User: The target is a glutaredoxin domain-containing protein from Bacillaceae.

Target sequence: MKKNYGVTVFTMPHCPACINLKKWLIKENITFTEKDIIKDLKAQKEFEDLSLKYTPTIFIENGEETHKFIGAPIKELEKILLSESSSK

Starting nanobody, numbered sequentially along the chain: QVQLVESGGGLVQAGGSLRLSCAASGSISGALLAGWYRQAPGKQRELVAAIYGDGGIDYADSVKGRFTLSRDNAKNTVYLQMNSLKPEDTAVYYCNVLDFRSYWGQGTQVTVSS

Predicted starting complex, target first:
């Protein structure tokens, strides 16, 4: 893990994009918190309080910035979470 | 805005059946979820059955094969057919519809006597 980010994913059952996203996160050994809005009613309330409308919704934060993504935009996620290690 | 009215609860002997209804004041066909949760005394509210926007249906393991969830979009109503009822099914049953907001009914008591 090259950067110290917090990753939170709002999910639900019957969500192919949620499945694909979780598979990618696991493949890349990225630690994440899953909030299933159907099985976890605290997550359902949080989803509503944040005015979210879609799953998956991903929050990536590092103490200074919060990034929000809808769906499974792997290329954008790679740029933030797996940035290149090359020296300048 | 969606208002939910539950009906069909009551007292029934073990092995019996009940049919719960949840009538919505607006369309439920576009919701992320429509379904039922239940809460027994001293326990947290738990999922019983849910139908999703794509028409897929999930059941809690404890009710599979005994409960059947269905939806009538023309009537904006969700039904829970509960067969082979057991004392452990005793709970307040809540209808839930999730779209932009999470809407809940007031609950209907189901009591199953042995």
């Amino acid at each position: 893990m090259k950067k110290n980010y917090g990753v939170t994913v709002f999910t639900m059952p019957h969500c192919p994009a949620c499945i694909n996203l979780k598979k990618w996160l696991i493949k890349e050994n990225i630690t994440f918190t899953e909030k299933d809005i159907i099985k976890d009613l605290k997550a359902q309330k949080e989803f509503e309080d944040l005015s979210l409308k879609y799953t998956p919704t991903i929050f990536i934060e590092n103490g200074e910035e919060t990034h929000k993504f809808i769906g499974a935009p792997i290329k954008e996620l790679e740029k933030i979470l797996l940035s290149e290690s090359s020296s300048k | 805005q969606v208002q939910l009215v539950e009906s069909g609860g009551g007292l029934v002997q073990a092995g019996g059946s009940l049919r719960l209804s949840c009538a919505a004041s607006g369309s439920i066909s576009g919701a992320l979820l429509a379904g039922w949760y239940r809460q027994a005394p001293g326990k947290q509210r738990e999922l019983v059955a849910a139908i999703y926007g794509d028409g897929g249906i999930d059941y809690a393991d404890s009710v599979k094969g005994r409960f059947t969830l269905s939806r009538d979009n023309a009537k904006n109503t969700v039904y829970l057919q509960m067969n082979s009822l057991k004392p452990e099914d005793t709970a307040v049953y809540y209808c839930n519809v999730l779209d932009f907001r999470s809407y809940w009914g007031q609950g209907t008591q189901v009591t199953v006597s042995s």

Advisor: All structures and binding outcomes here are computed, and none has been tested experimentally.

User: The first round changes the binder's glycine 56 to arginine and isoleucine 57 to phenylalanine. Does predicted binding get better or worse?

Advisor: Most likely neither. In CDR2, Arg56 rests against the target's His14, which glycine only grazes, while position 57 stays peripheral. The starting design remains the parent sequence, the best so far.

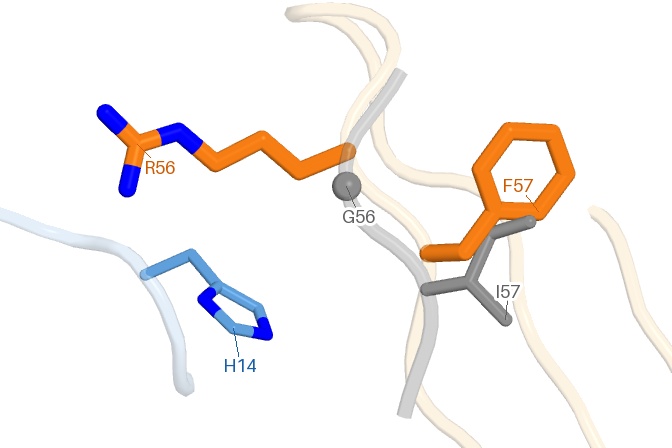
Glycine 56 to arginine and isoleucine 57 to phenylalanine beside His14, with old side chains gray, new ones orange and target residues blue. The close-ups each come from a single predicted structure, whose polar contacts are dashed; some don't hold up in repeat predictions, and the text doesn't count them.

User: Would you expect isoleucine 57 to tyrosine to destabilise the complex?

Advisor: No, predicted stability stays about the same. Tyr57's backbone hydrogen-bonds to target His14, but binder Asp58 loses its bond there and binder Leu32 leaves target Phe47. The substitution is not kept.

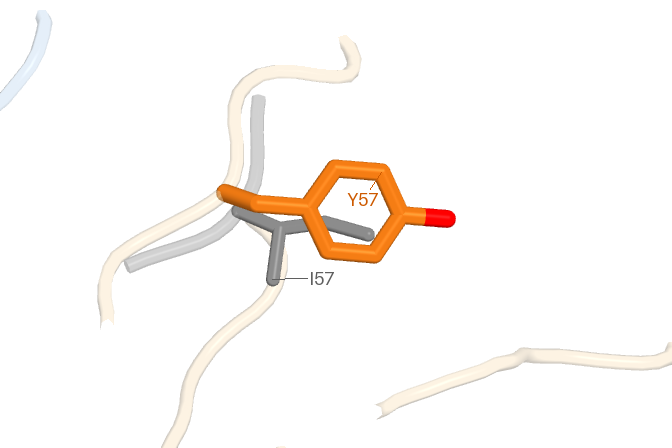
Isoleucine 57 to tyrosine, with no target residue close enough to draw.

User: How does leucine 33 to proline with tyrosine 52 to arginine fare?

Advisor: Far worse, by prediction. In the parent sequence, CDR1's Leu33 touches target Ile38, and CDR2's Tyr52 covers target Met12, Pro13, His14 and Ile38. The variant has no reliable pose, so its contacts cannot explain the loss.

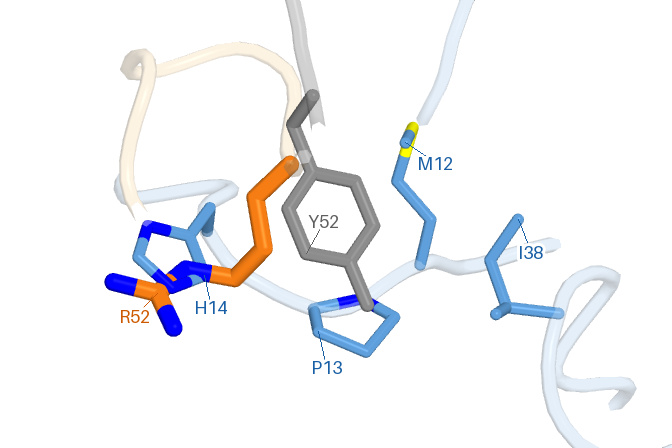
Tyrosine 52 to arginine, laid onto the earlier pose, near target Met12, Pro13, His14 and Ile38.

User: With aspartate 58 to tyrosine and serine 102 to threonine, is the complex more or less stable?

Advisor: Less stable, the prediction says. Asp58 normally hydrogen-bonds to target His14, and CDR3's Ser102 to Gln44 and Glu48 on a target helix. Larger side chains might disturb these bonds, but the variant's placement is too uncertain to tell.

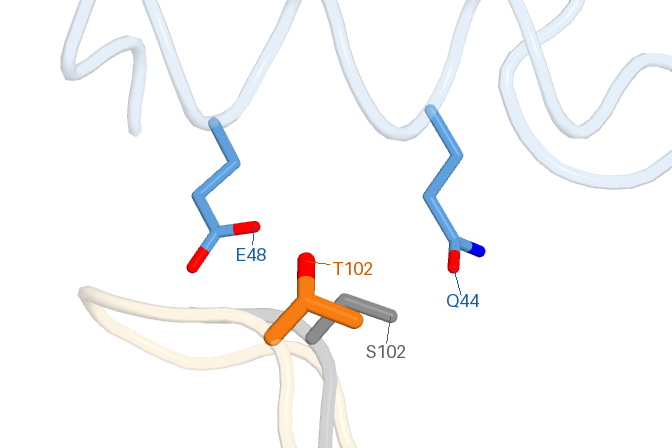
Serine 102 to threonine near target Gln44 and Glu48.

User: If leucine 32 to alanine and aspartate 58 to histidine were the only differences, would binding remain the same?

Advisor: No, it is predicted to decrease. Alanine probably cannot reach target Met12 and Phe47 as CDR1's Leu32 does, and Asp58 is replaced too. Again no dependable pose emerges, and neither substitution can be singled out.

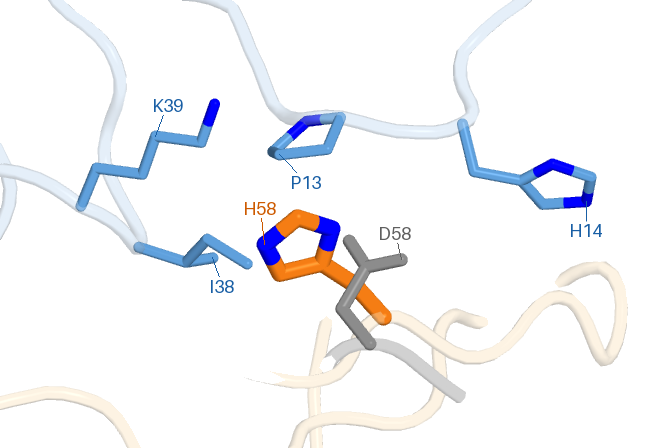
Aspartate 58 to histidine near target Pro13, His14, Ile38 and Lys39.

User: Does binding get worse or better with tyrosine 52 to glutamate?

Advisor: Much better, most likely. Glu52 keeps tyrosine's contacts with target Met12, His14 and Ile38, gives up Pro13, and adds hydrogen bonds to His14 and to the backbone of His14 and Cys15. A carboxylate accepts bonds from backbone NH groups, which plausibly anchors it in this loop. This becomes the parent sequence.

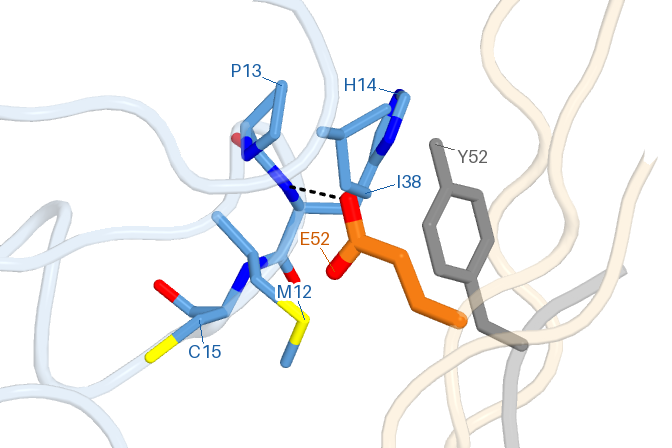
Tyrosine 52 to glutamate near target Met12, Pro13, His14, Cys15 and Ile38.

User: Would leucine 33 to tryptophan with arginine 101 to histidine destabilise the complex?

Advisor: Yes, it is likely destabilised, and severely. Trp33 keeps leucine's contacts with target Ile37 and Ile38 and reaches Gln44, while binder Asp58 loses Ile38. CDR3's position 101 only brushes target Glu48 either way. Tryptophan may be too bulky, though its effect is not isolated.

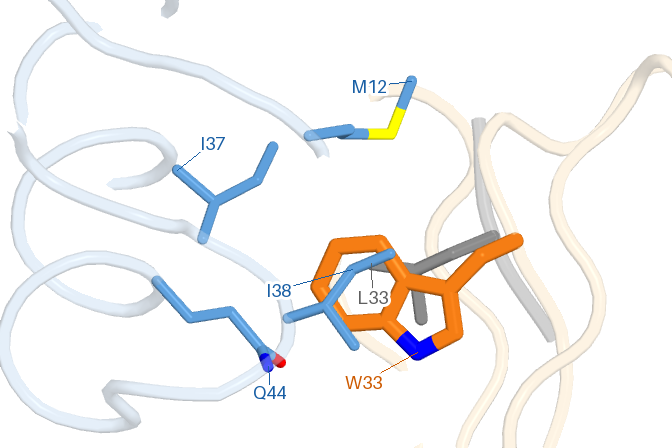
Leucine 33 to tryptophan near target Met12, Ile37, Ile38 and Gln44.

User: How does aspartate 54 to asparagine with phenylalanine 100 to aspartate compare with the parent sequence?

Advisor: It is predicted to fare better. CDR2's Asn54 hydrogen-bonds to the backbone of target His14, a residue aspartate hardly touches. In CDR3, Asp100 largely gives up phenylalanine's packing on target Lys53, while binder Arg101 settles against target Glu48. Either substitution could be responsible, and both are carried forward.

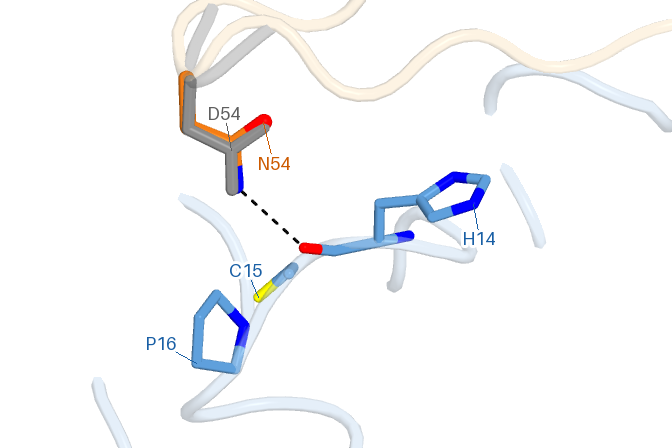
Aspartate 54 to asparagine near target His14, Cys15 and Pro16.

User: Would leucine 98 to arginine make the complex more or less stable?

Advisor: Much less stable, as modelled. CDR3's Leu98 lies against target Gln44 and Phe47. Arginine hydrogen-bonds to Gln44 and the target's Ile37 backbone but abandons Phe47, and binder Glu52 loses its bond to target Cys15. New polar bonds apparently cannot repay putting a charge in this hydrophobic spot.

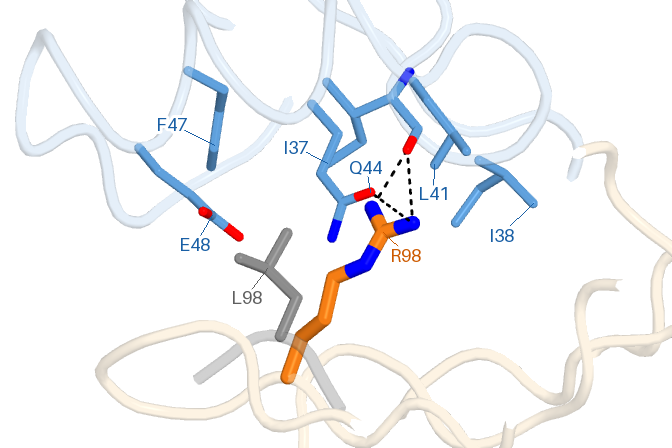
Leucine 98 to arginine near target Ile37, Ile38, Leu41, Gln44, Phe47 and Glu48.

User: With leucine 33 to phenylalanine and aspartate 58 to threonine, would binding remain the same?

Advisor: No, it is expected to increase. Phe33 adds target Met12 to leucine's Ile37 and Ile38 contacts, so the ring seems to fill this hydrophobic patch more fully. Thr58 loses target Ile38 but keeps Pro13 and the His14 hydrogen bond. The binder's Ala50 and Leu47 gain target Ile38 and Lys39, respectively. The pair joins the parent sequence.

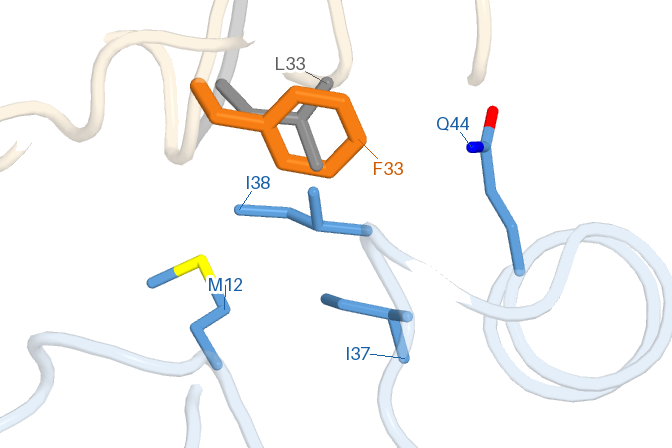
Leucine 33 to phenylalanine near target Met12, Ile37, Ile38 and Gln44.

User: Is binding worse or better with leucine 32 to valine and glutamate 52 to leucine?

Advisor: Far worse, most likely. Val32 trades target Met12 and Phe47 for Lys53. Leu52 still fits against the target's His14 loop, but its side chain cannot make glutamate's hydrogen bonds. A new salt bridge from binder Asp99 to target Lys53 does not appear to compensate.

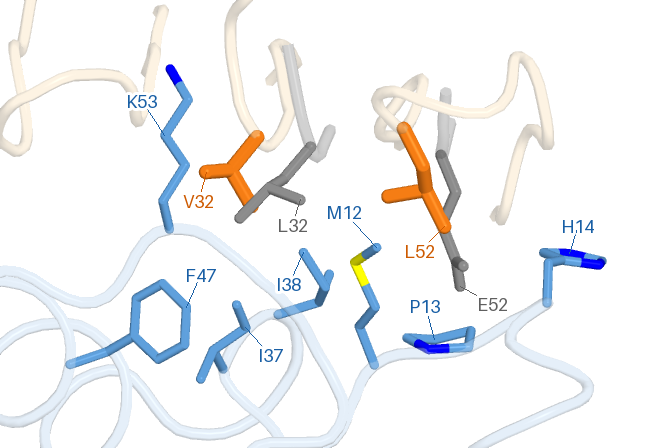
Glutamate 52 to leucine and leucine 32 to valine near target Met12, Pro13, His14, Ile37, Ile38, Phe47 and Lys53.

User: Would you expect alanine 50 to isoleucine with asparagine 54 to tyrosine to destabilise the complex?

Advisor: Yes, it is likely destabilised. CDR2's Ile50 touches target Ile38 just as alanine does, while Tyr54 forfeits the bond to the target's His14 backbone and finds no lasting partner. That may explain the loss, although crowding at position 50 could contribute.

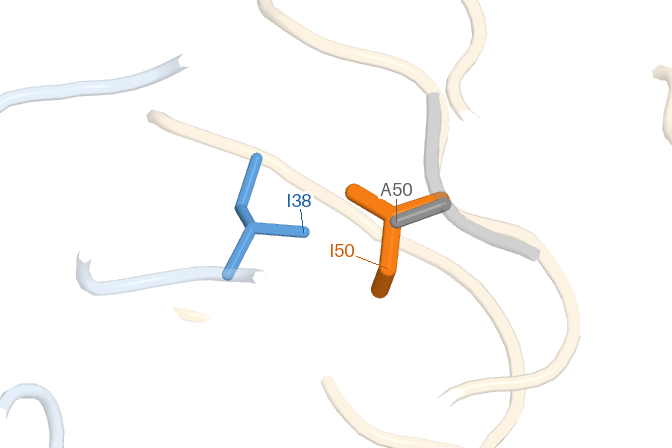
Alanine 50 to isoleucine beside target Ile38.

User: How does phenylalanine 33 to tyrosine with threonine 58 to leucine fare?

Advisor: Far worse, in the prediction. Tyr33 hydrogen-bonds to target Gln44 and the Ile37 backbone but leaves Met12. Leu58 spreads over target Pro13, His14, Ile38 and Lys39, yet lacks threonine's bond to His14. Binder Glu52 also loses target Cys15, suggesting that the added contacts disturb the anchor.

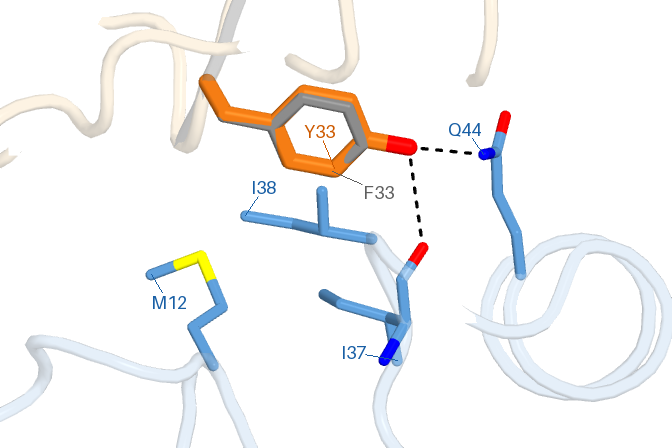
Phenylalanine 33 to tyrosine near target Met12, Ile37, Ile38 and Gln44.

User: With asparagine 96 to tyrosine and aspartate 100 to glycine, is the complex more or less stable?

Advisor: About equally stable, by prediction. CDR3's Tyr96 packs against target Gln44 instead of hydrogen-bonding, and the binder's framework Tyr37 takes over from Ser102 in bonding to it. Position 100 bonds to target Lys53 through its backbone, which glycine preserves. The parent sequence stays.

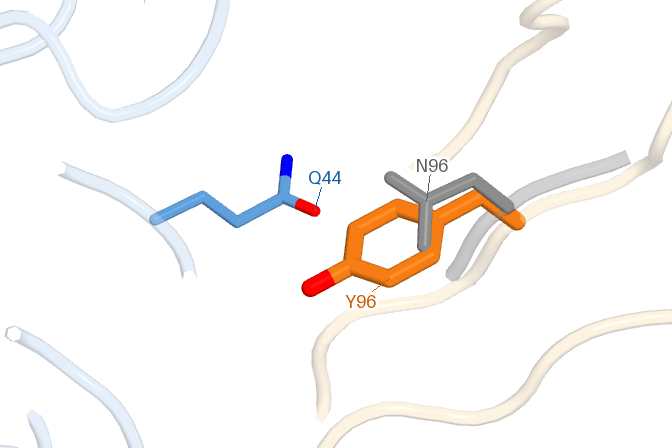
Asparagine 96 to tyrosine beside target Gln44.

User: If phenylalanine 33 to tyrosine came with glycine 56 to arginine, would binding remain the same?

Advisor: No, it is predicted to decrease. Tyr33 again exchanges target Met12 for polar bonds, and Arg56 leans on target His14. Since Arg56 was tolerated in the first round, tyrosine's hydroxyl is the likelier cause.

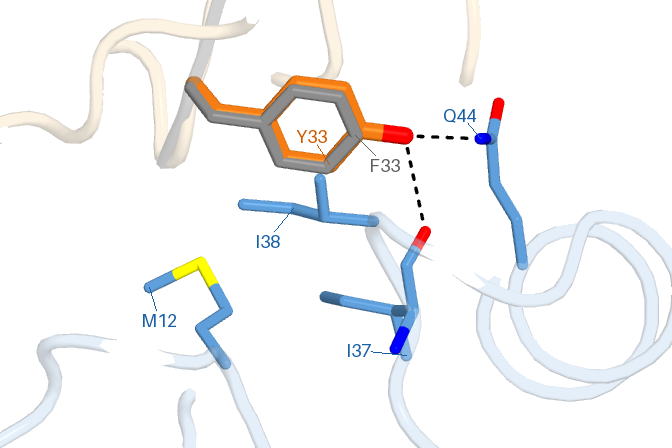
Phenylalanine 33 to tyrosine, shown with target Met12, Ile37, Ile38 and Gln44.

User: Does binding get worse or better with phenylalanine 33 to asparagine alone?

Advisor: Worse, most likely. The smaller, polar Asn33 keeps target Ile38 but loses Met12 and Ile37, and binder Glu52 loses target Cys15 and Ile38. The ring seems both to cover the patch and to support the neighbouring CDR2 contacts.

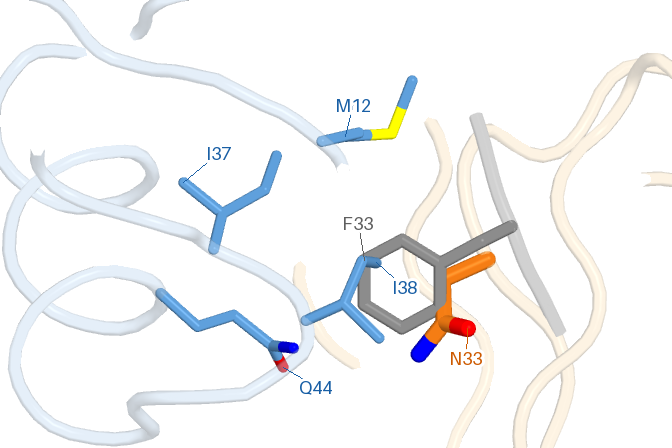
Phenylalanine 33 to asparagine near target Met12, Ile37, Ile38 and Gln44.

User: Would glutamate 52 to isoleucine with isoleucine 57 to tyrosine destabilise the complex?

Advisor: Yes, it is likely destabilised by a wide margin. Ile52 retains the packing but not the bonds to the target's His14 and Cys15 backbone, and binder Leu32 and Phe33 lose target Met12. Tyr57 keeps its backbone bond to His14 and was neutral earlier, which points to the missing glutamate.

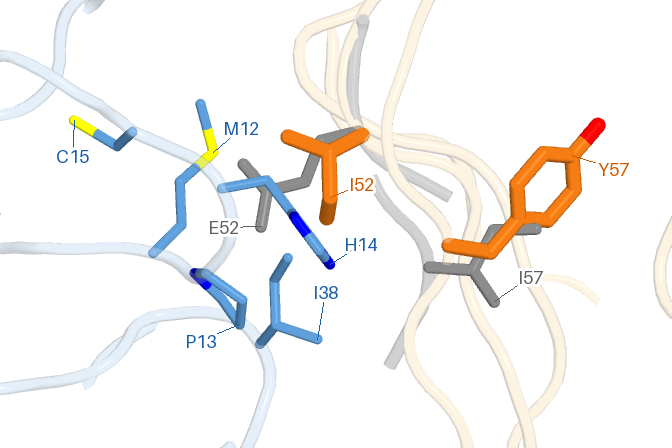
Glutamate 52 to isoleucine and isoleucine 57 to tyrosine, with target Met12, Pro13, His14, Cys15 and Ile38.

User: How does isoleucine 57 to glutamine compare with the parent sequence?

Advisor: About equally, as computed. Both residues bond to target His14 through their own backbone, so the side chain probably matters little. It is not kept.

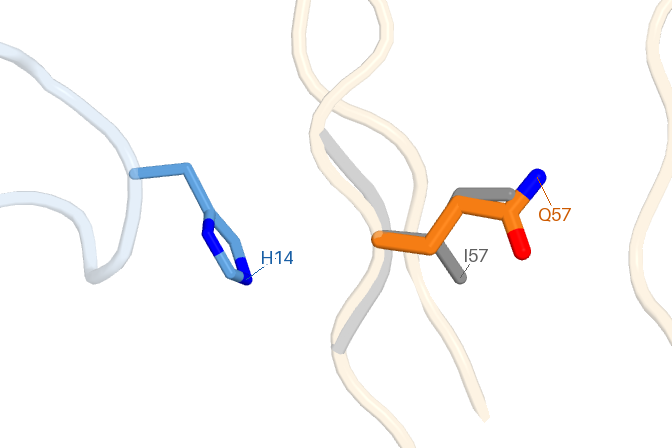
Isoleucine 57 to glutamine beside target His14.

User: Which design is best overall, and what does this target want?

Advisor: The best carries Phe33, Glu52, Asn54, Thr58 and Asp100. It is predicted to bind far better than the start, with a confidently modelled interface.

Final sequence: QVQLVESGGGLVQAGGSLRLSCAASGSISGALFAGWYRQAPGKQRELVAAIEGNGGITYADSVKGRFTLSRDNAKNTVYLQMNSLKPEDTAVYYCNVLDDRSYWGQGTQVTVSS

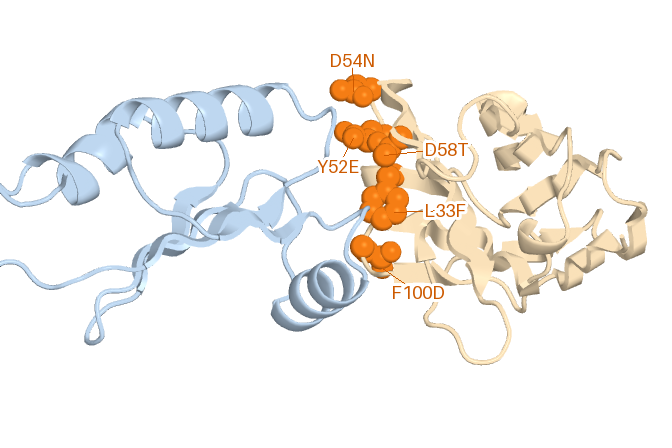
The final complex, with the target pale blue, the binder pale orange and side chains that differ from the start as orange spheres.

At the target's His14 and Cys15 loop, the predictions favor hydrogen-bonding side chains, above all the binder's Glu52. Asn54 and Thr58 bond there too, though each arrived with another substitution.

Over target Met12, Ile37, Ile38 and Phe47, they favor hydrophobic residues: the binder's Leu32, Phe33 and Leu98. Framework Tyr37, Arg45 and Trp104 cover target Leu41, and binder Arg101 and Ser102 meet target Glu48 and Gln44. Binder positions 56, 57, 96 and 100 appear more tolerant.

The predictions argue against aliphatic residues at binder position 52, arginine at 98, and polar groups or extra bulk at 33. Variants with larger residues at 58 or smaller ones at 32 also fare worse, though always alongside another substitution. New hydrogen bonds seem worthwhile only when the hydrophobic packing survives.